Interviewer: This site mixes greasy side chains with serines and acidic residues, mostly on loops, so a binder has to cover hydrophobic surface while satisfying the polar groups beside it. The target is an archaeal MoaD/ThiS family protein, and the binder is a nanobody.

Target: MRSWPVCARSYATVIRMMHCPIAMQVHLNGRDHDLKIEVEPGQTVRQVLAEANILPSTVIVSFEGTILPHSTILSSDVILLVTTVSSGG

Starting nanobody: EVQLLESGGGLVQPGGSLRLSCAASGRTSGILRRAWFRQAPGKERELVSEIHKPGRTNYADSVKGRFTISRDNSKNTLYLQMNSLKPEDTAVYYCNAFKLEAGRLDSYWGQGTLVTVSS

Predicted structure:
Amino acid sequence: MRSWPVCARSYATVIRMMHCPIAMQVHLNGRDHDLKIEVEPGQTVRQVLAEANILPSTVIVSFEGTILPHSTILSSDVILLVTTVSSGG
Amino acid sequence: EVQLLESGGGLVQPGGSLRLSCAASGRTSGILRRAWFRQAPGKERELVSEIHKPGRTNYADSVKGRFTISRDNSKNTLYLQMNSLKPEDTAVYYCNAFKLEAGRLDSYWGQGTLVTVSS
């Protein structure tokens, strides 16, 4: 199925013929983490962290130097830097 | 929404050079990373090179020293200079961009440009 890039390529027809939710791979990379998680597109950073058993309050997530709020919606394969916050909070 | 259009593909002999272009149009603010991918017949799509918003670049091992990614922000255009081309560089080359806007991190793809390296 990797040669079939999008289940909704031809909206109605392709969707009816394929039960292939396009999973996206999120690579959570950092000093304390190195995880590759497969989730459905459209999930938030918070949801991805939950799938990886990472408490959202313990980390800051960034993409290419830009901090992403945990409510940020992800739609494609991506590598995110996960930085553990050291506050006593 | 961002539209990406690749150009510059073609037939070239081994050892030759090509320069690929990828023009971006639409709402291009918020682009954080731009990249070139390629897919050869029967193989999975692979990352060739990427350039990040601050200018940091990365290359696949198979192309280091031969390919150079660059950009012209005034024209919203990404380039890939391909030198010392080999038959194994034959593939459809795709332009890709990641954009952060309105709480979404989205990826956009062009339709591809064919590069054939053959004697």

How do they meet?

Designer: Every structure and change in binding here comes from computation, with nothing measured at the bench. Numbering runs sequentially along each chain, without an antibody scheme.

In the binder's CDR3, Phe98 lies against target Phe63 and Val78, Leu100 against Leu68, Arg104 against Ile73, and Leu105 against Phe63 and Leu74. The backbones of binder Gly103 and Leu105 hydrogen-bond to that of target Ile73, and binder Asp106 bonds to target Ser75. CDR1's Leu32 also touches target Phe63, while CDR2 meets target Glu64 through a hydrogen bond from His52 and a salt bridge from Arg56.

Interviewer: How would L100I/G103D/D106K change engagement with the target?

Designer: It greatly weakens predicted engagement. The mutant has no reliable pose, so its new contacts are unknown. It reshapes the side chain on target Leu68, puts an acid where the backbone pairs with Ile73, and reverses the charge beside Ser75. Any of these could contribute.

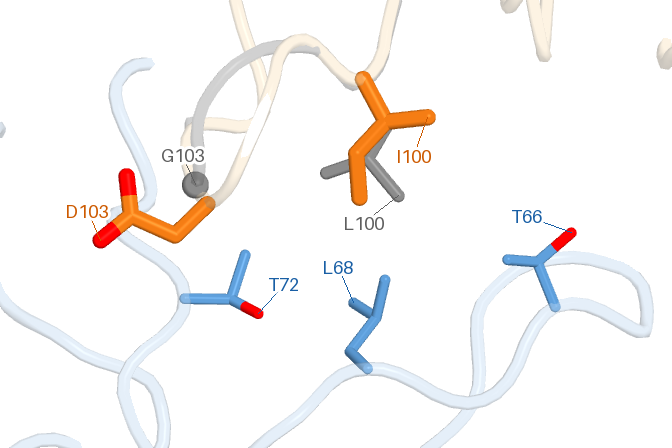
G103D and L100I near target Thr66, Leu68 and Thr72, with old side chains gray, new ones orange and target residues blue. The close-ups each come from a single predicted structure, whose polar contacts are dashed; only those that persist from model to model count as bonds in the text.

Interviewer: Suppose I'm deciding whether to order H52G/F98G/R104P. Does it bind better or worse than the running best?

Designer: Far worse, by prediction, and it cannot be placed with confidence. The glycines remove side chains that meet target Glu64, Phe63 and Val78, while proline constrains the backbone beside Ile73. Their effects can't be separated.

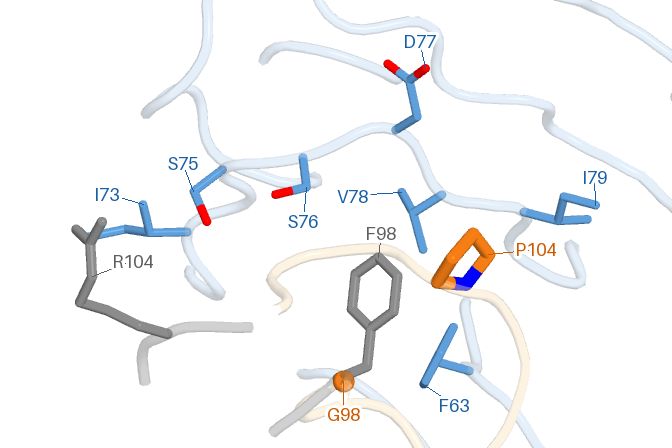
R104P and F98G, laid onto the earlier design's pose, near target Phe63, Ile73 and Val78.

Interviewer: Would one anticipate L32V/L100I/R104N binding less well?

Designer: Yes, much weaker binding is expected, with no dependable pose. The original residues rest on target Phe63, Leu68 and Ile73. Valine and isoleucine are still hydrophobic, so shape or reach may matter, though the asparagine could equally be responsible.

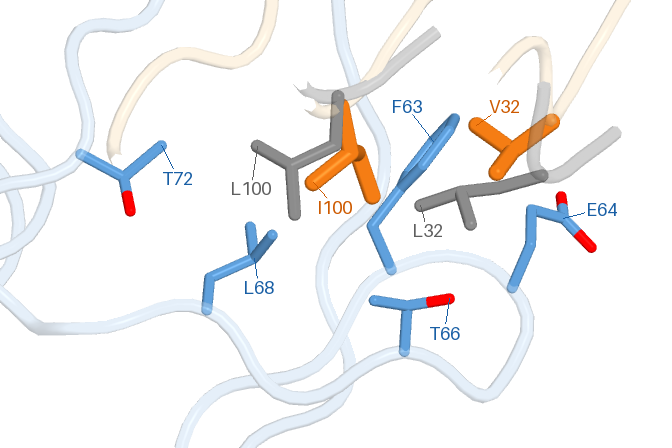
L100I and L32V near target Phe63, Thr66 and Leu68.

Interviewer: F98Y: good idea or bad idea for binding?

Designer: Neither, really. Predicted binding holds steady. Tyrosine keeps the ring against target Phe63 and Val78 and adds a hydrogen bond to the backbone of Asp77. That bond may only repay the cost of taking a hydroxyl out of water. The starting design remains the running best.

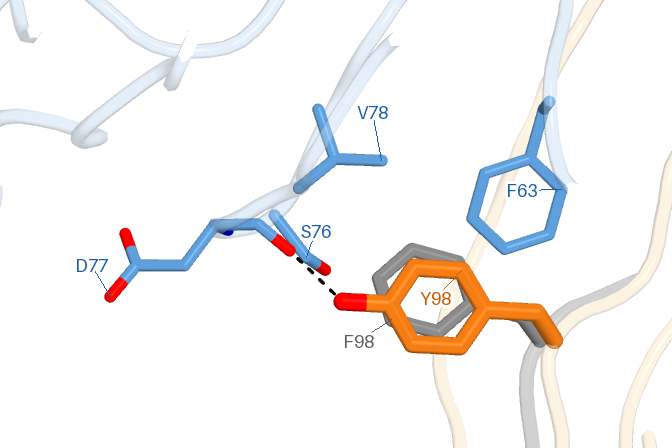
F98Y beside target Phe63, Asp77 and Val78.

Interviewer: What does F98W do to affinity?

Designer: It leaves predicted affinity about where it is, and isn't kept. Tryptophan retains the contacts with target Phe63 and Val78 and extends to Ser76 and Asp77. There appears to be room for a larger ring, but no reward for it.

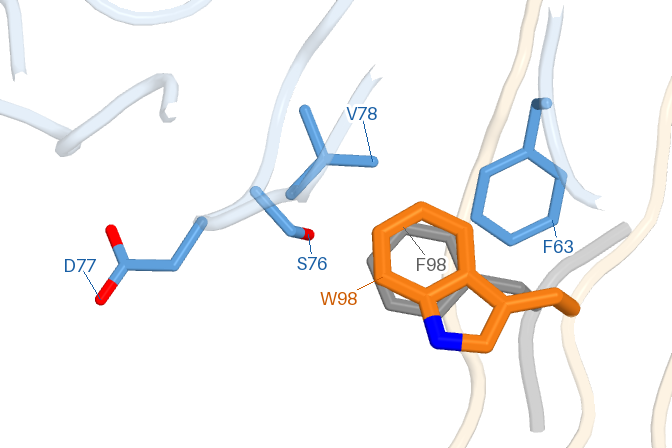
F98W beside target Phe63, Ser76, Asp77 and Val78.

Interviewer: Will L32V/F98W/L100S let the binder engage more strongly?

Designer: No, far less strongly in the prediction, and its placement is uncertain. Since F98W alone is tolerated, suspicion falls on shortening binder Leu32 at target Phe63, on putting a small polar serine by target Leu68, or on the combination.

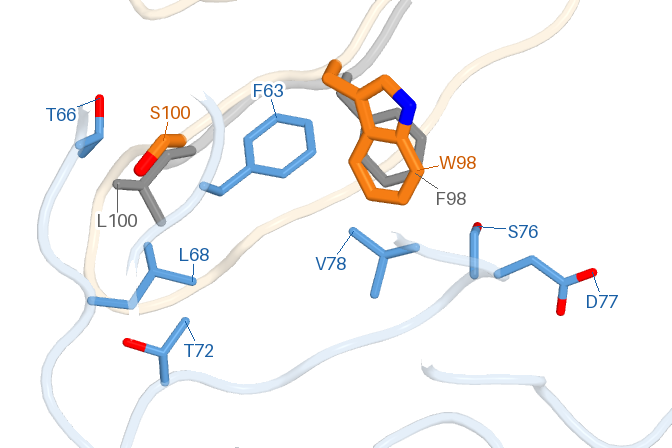
F98W and L100S near target Phe63, Leu68 and Val78.

Interviewer: How would R33Y change engagement?

Designer: It strengthens modelled engagement, and this mutant becomes the running best. In CDR1, Arg33 only grazes target Glu64, despite their opposite charges. Tyr33 settles against both Glu64 and Phe63. A broad, rigid ring plausibly covers that patch better than a flexible charged chain.

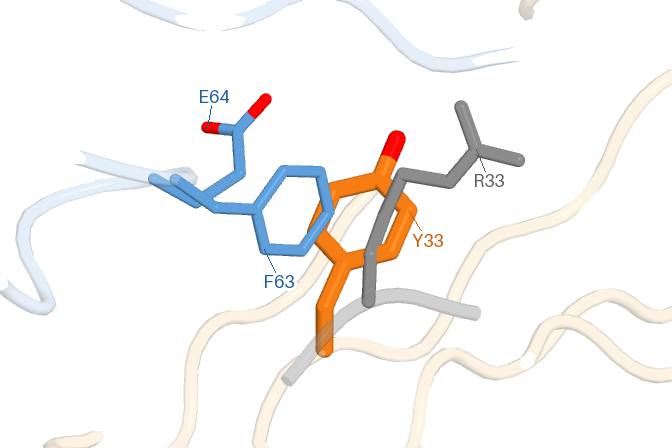
R33Y beside target Phe63 and Glu64.

Interviewer: With Tyr33 carried forward, is F98L worth ordering? Does it bind better or worse?

Designer: Worse; predicted binding drops steeply, leaving no trustworthy pose. Leucine is hydrophobic, but lacks the flat ring that lies on target Phe63 and Val78. Since tyrosine and tryptophan are both tolerated, the position seems to need an aromatic surface.

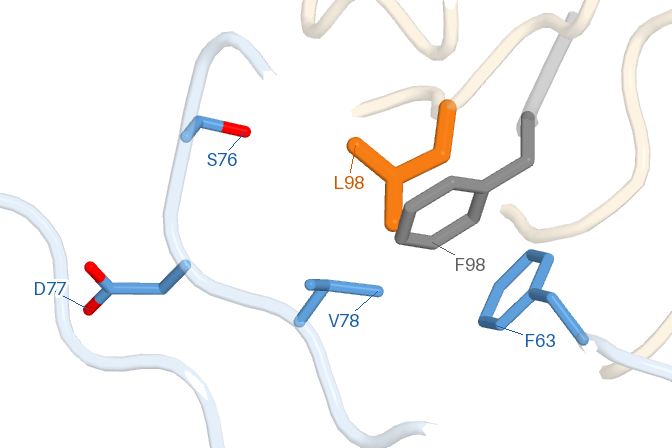
F98L near target Phe63 and Val78.

Interviewer: Would one expect F98I/G103L/R104S to bind less well than the running best?

Designer: Yes, far weaker binding is expected. Binder Ile98 reaches target Phe63 but loses Val78. Binder Leu103 keeps the backbone bond to target Ile73, and Ser104 still touches that residue. A close approach of like charges, binder Glu50 and target Glu64, also disappears, which should if anything help. The result fits a need for a ring at 98, though the other edits may share the blame.

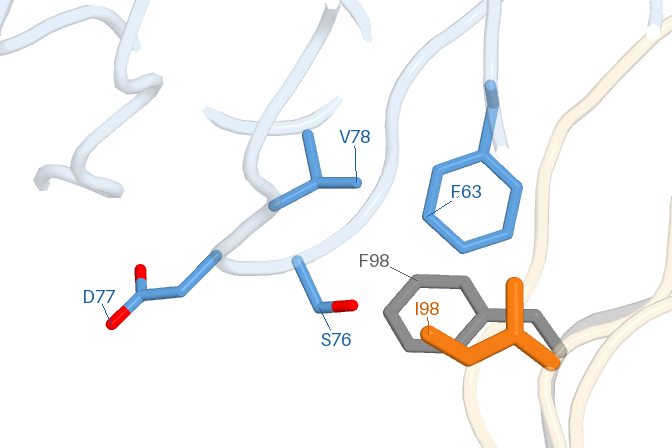
F98I near target Phe63 and Val78.

Interviewer: And D106S, good idea or bad?

Designer: Bad on its own; computed binding drops. Binder Asp106 hydrogen-bonds to target Ser75, whereas the shorter serine only brushes Ser75 and Ser76. Binder Leu105 gains a backbone-to-backbone bond with Ser75, but that apparently doesn't make up the loss.

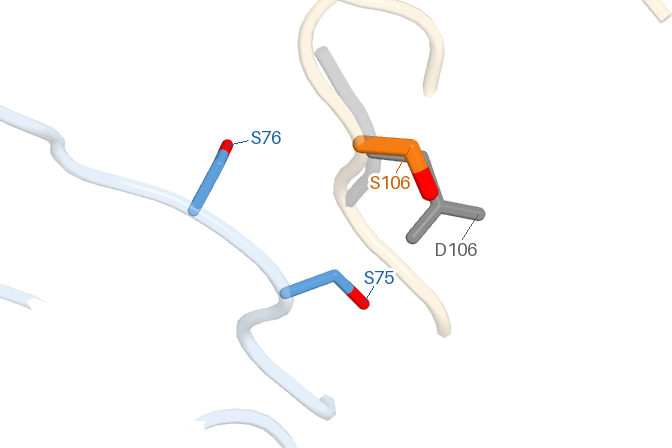
D106S beside target Ser75 and Ser76.

Interviewer: What does Y33N do to affinity?

Designer: It reduces predicted affinity, so Tyr33 stays. Asparagine still contacts target Phe63 but no longer lies against Glu64. Taken with the original arginine, this suggests that the position benefits from spanning both target residues.

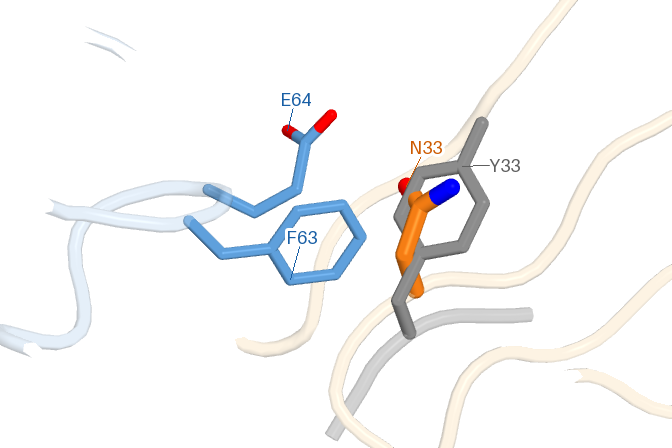
Y33N beside target Phe63 and Glu64.

Interviewer: Will L105P make the binder engage more strongly?

Designer: No, predicted engagement is much weaker, and no clear binding arrangement emerges. Binder Leu105 has two jobs: its side chain sits against target Phe63 and Leu74, and its backbone pairs with Ile73. Proline has less reach, lacks an amide hydrogen and restricts the backbone, so it probably disturbs both.

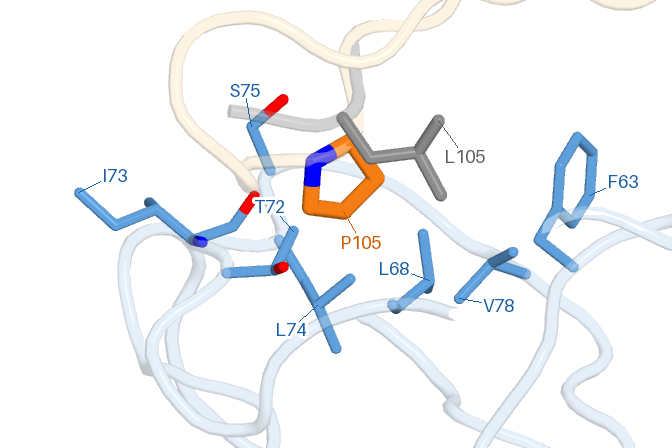
L105P, laid onto the earlier design's pose, near target Phe63, Ile73 and Leu74.

Interviewer: How would F98Y/D106S/S107G change engagement?

Designer: It strengthens predicted engagement, and all three edits join the running best. Binder Tyr98 keeps its packing and bonds to the backbone of target Asp77. Binder Ser106 gives up the aspartate's bond to target Ser75. At binder position 107, serine only skims the target, while glycine makes a backbone hydrogen bond to target Ser76. Nearby, binder Arg104 now rests on and bonds to target Ser75, and Leu105 pairs with that serine's backbone. Binder Leu32 loses a contact with target Thr66.

Glycine's flexibility may let the loop settle closer, but S107G is never tested alone. Separately, F98Y is neutral in the starting design and D106S is harmful, so the credit goes to the combination.

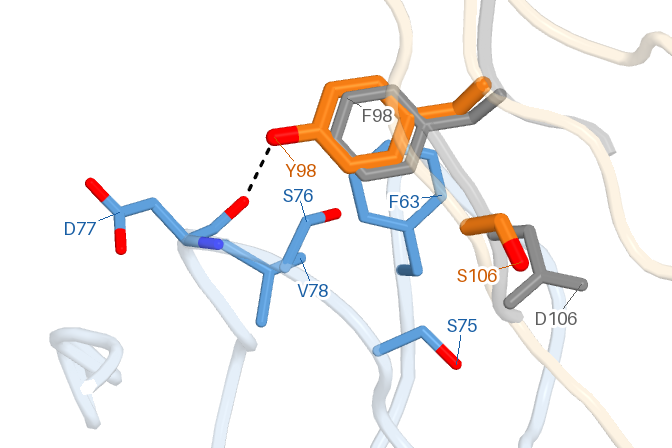
F98Y and D106S near target Phe63, Ser75, Asp77 and Val78.

Interviewer: If I order R104I on that background, does it bind better or worse?

Designer: Neither; predicted binding is about the same, and Arg104 stays. Isoleucine keeps the contact with target Ile73 but loses those with Ser75. Binder Ser106 and the Leu105 backbone pick up hydrogen bonds to Ser75, which may compensate. The positive charge seems dispensable.

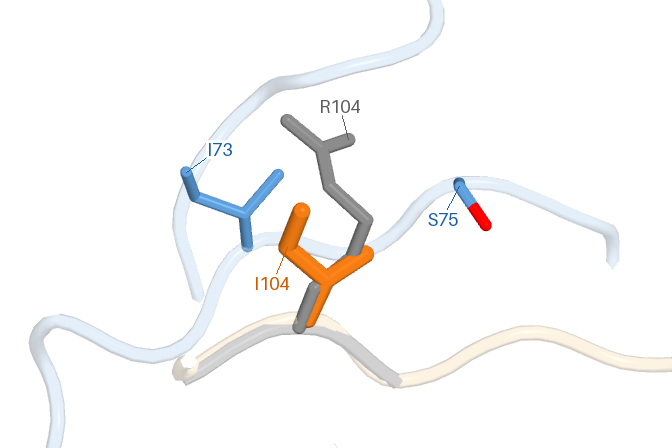
R104I beside target Ile73 and Ser75.

Interviewer: Would one anticipate weaker binding from P54G?

Designer: No, comparable binding is predicted. Neither proline nor glycine at this CDR2 position makes a lasting contact with the target, and the extra flexibility has no evident effect. The edit isn't carried forward.

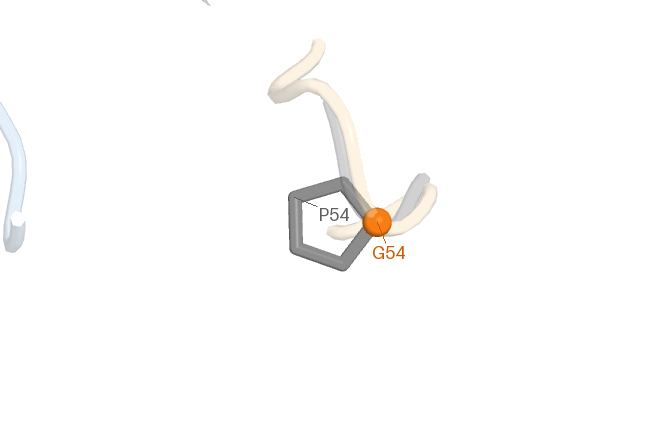
P54G, with no target residue close enough to be drawn.

Interviewer: H52T: good or bad for binding?

Designer: Neither. Computed binding holds steady, and the running best is unchanged. Binder His52 lies against target Glu64 and hydrogen-bonds to it, while threonine hardly reaches it. That bond may be worth little because water can replace it.

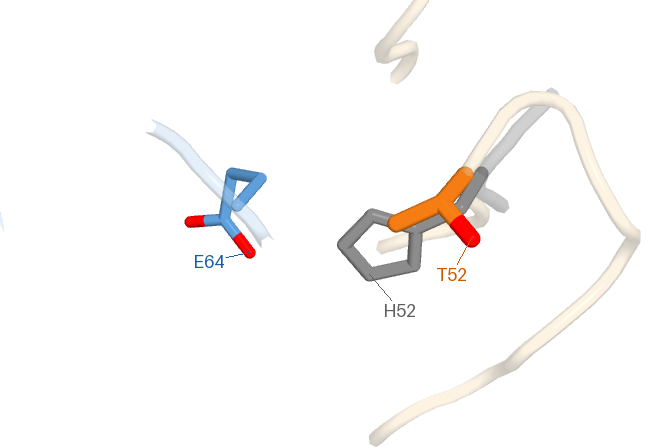
H52T beside target Glu64.

Interviewer: What does R34E/H52T/R104I do to affinity?

Designer: It leaves predicted affinity essentially alone, so these edits aren't kept. Binder position 34 has no steady contact with either charge. Thr52 again largely lets go of target Glu64, and Ile104 keeps target Ile73 while losing Ser75. Binder Leu105 and Ser106 gain bonds to Ser75, and Leu32 regains target Thr66, possibly offsetting the losses.

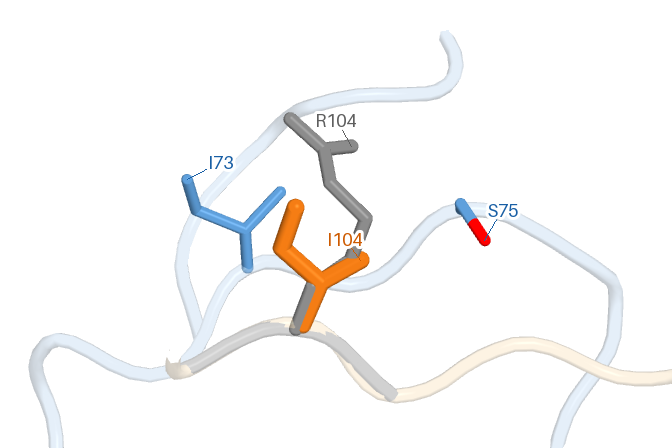
R104I in the combined mutant, beside target Ile73 and Ser75.

Interviewer: Which design comes out best overall?

Designer: The one carrying R33Y/F98Y/D106S/S107G. It is predicted to bind far better than the start, with a confidently modelled interface.

Final nanobody: EVQLLESGGGLVQPGGSLRLSCAASGRTSGILYRAWFRQAPGKERELVSEIHKPGRTNYADSVKGRFTISRDNSKNTLYLQMNSLKPEDTAVYYCNAYKLEAGRLSGYWGQGTLVTVSS

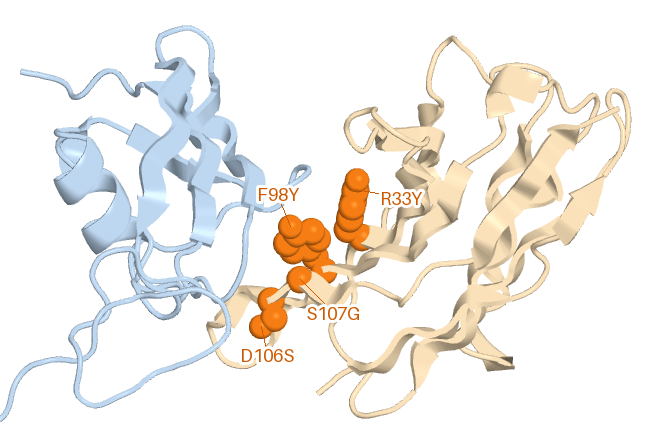
The final complex, with the target pale blue, the binder pale orange and the side chains that differ from the start as orange spheres.

Interviewer: So what does this target want from a binder?

Designer: The predictions favor a hydrophobic cluster around target Phe63. That means an aromatic ring at binder position 98 that also reaches target Val78, a tyrosine at 33 that also covers target Glu64, and a leucine at 105 that also meets target Leu74. Binder Leu32 and Leu100 are prudent to keep, though they are only ever changed alongside other residues.

They also favor a CDR3 backbone that hydrogen-bonds along target Ile73, Ser75 and Ser76 through binder positions 103, 105 and 107. Serine at 106 is favored only in company with Tyr98 and Gly107. There is more freedom at binder positions 34, 52 and 54, and either arginine or isoleucine serves at 104. The changes to avoid are an aliphatic residue at 98, a small polar one such as asparagine at 33, and proline at 105.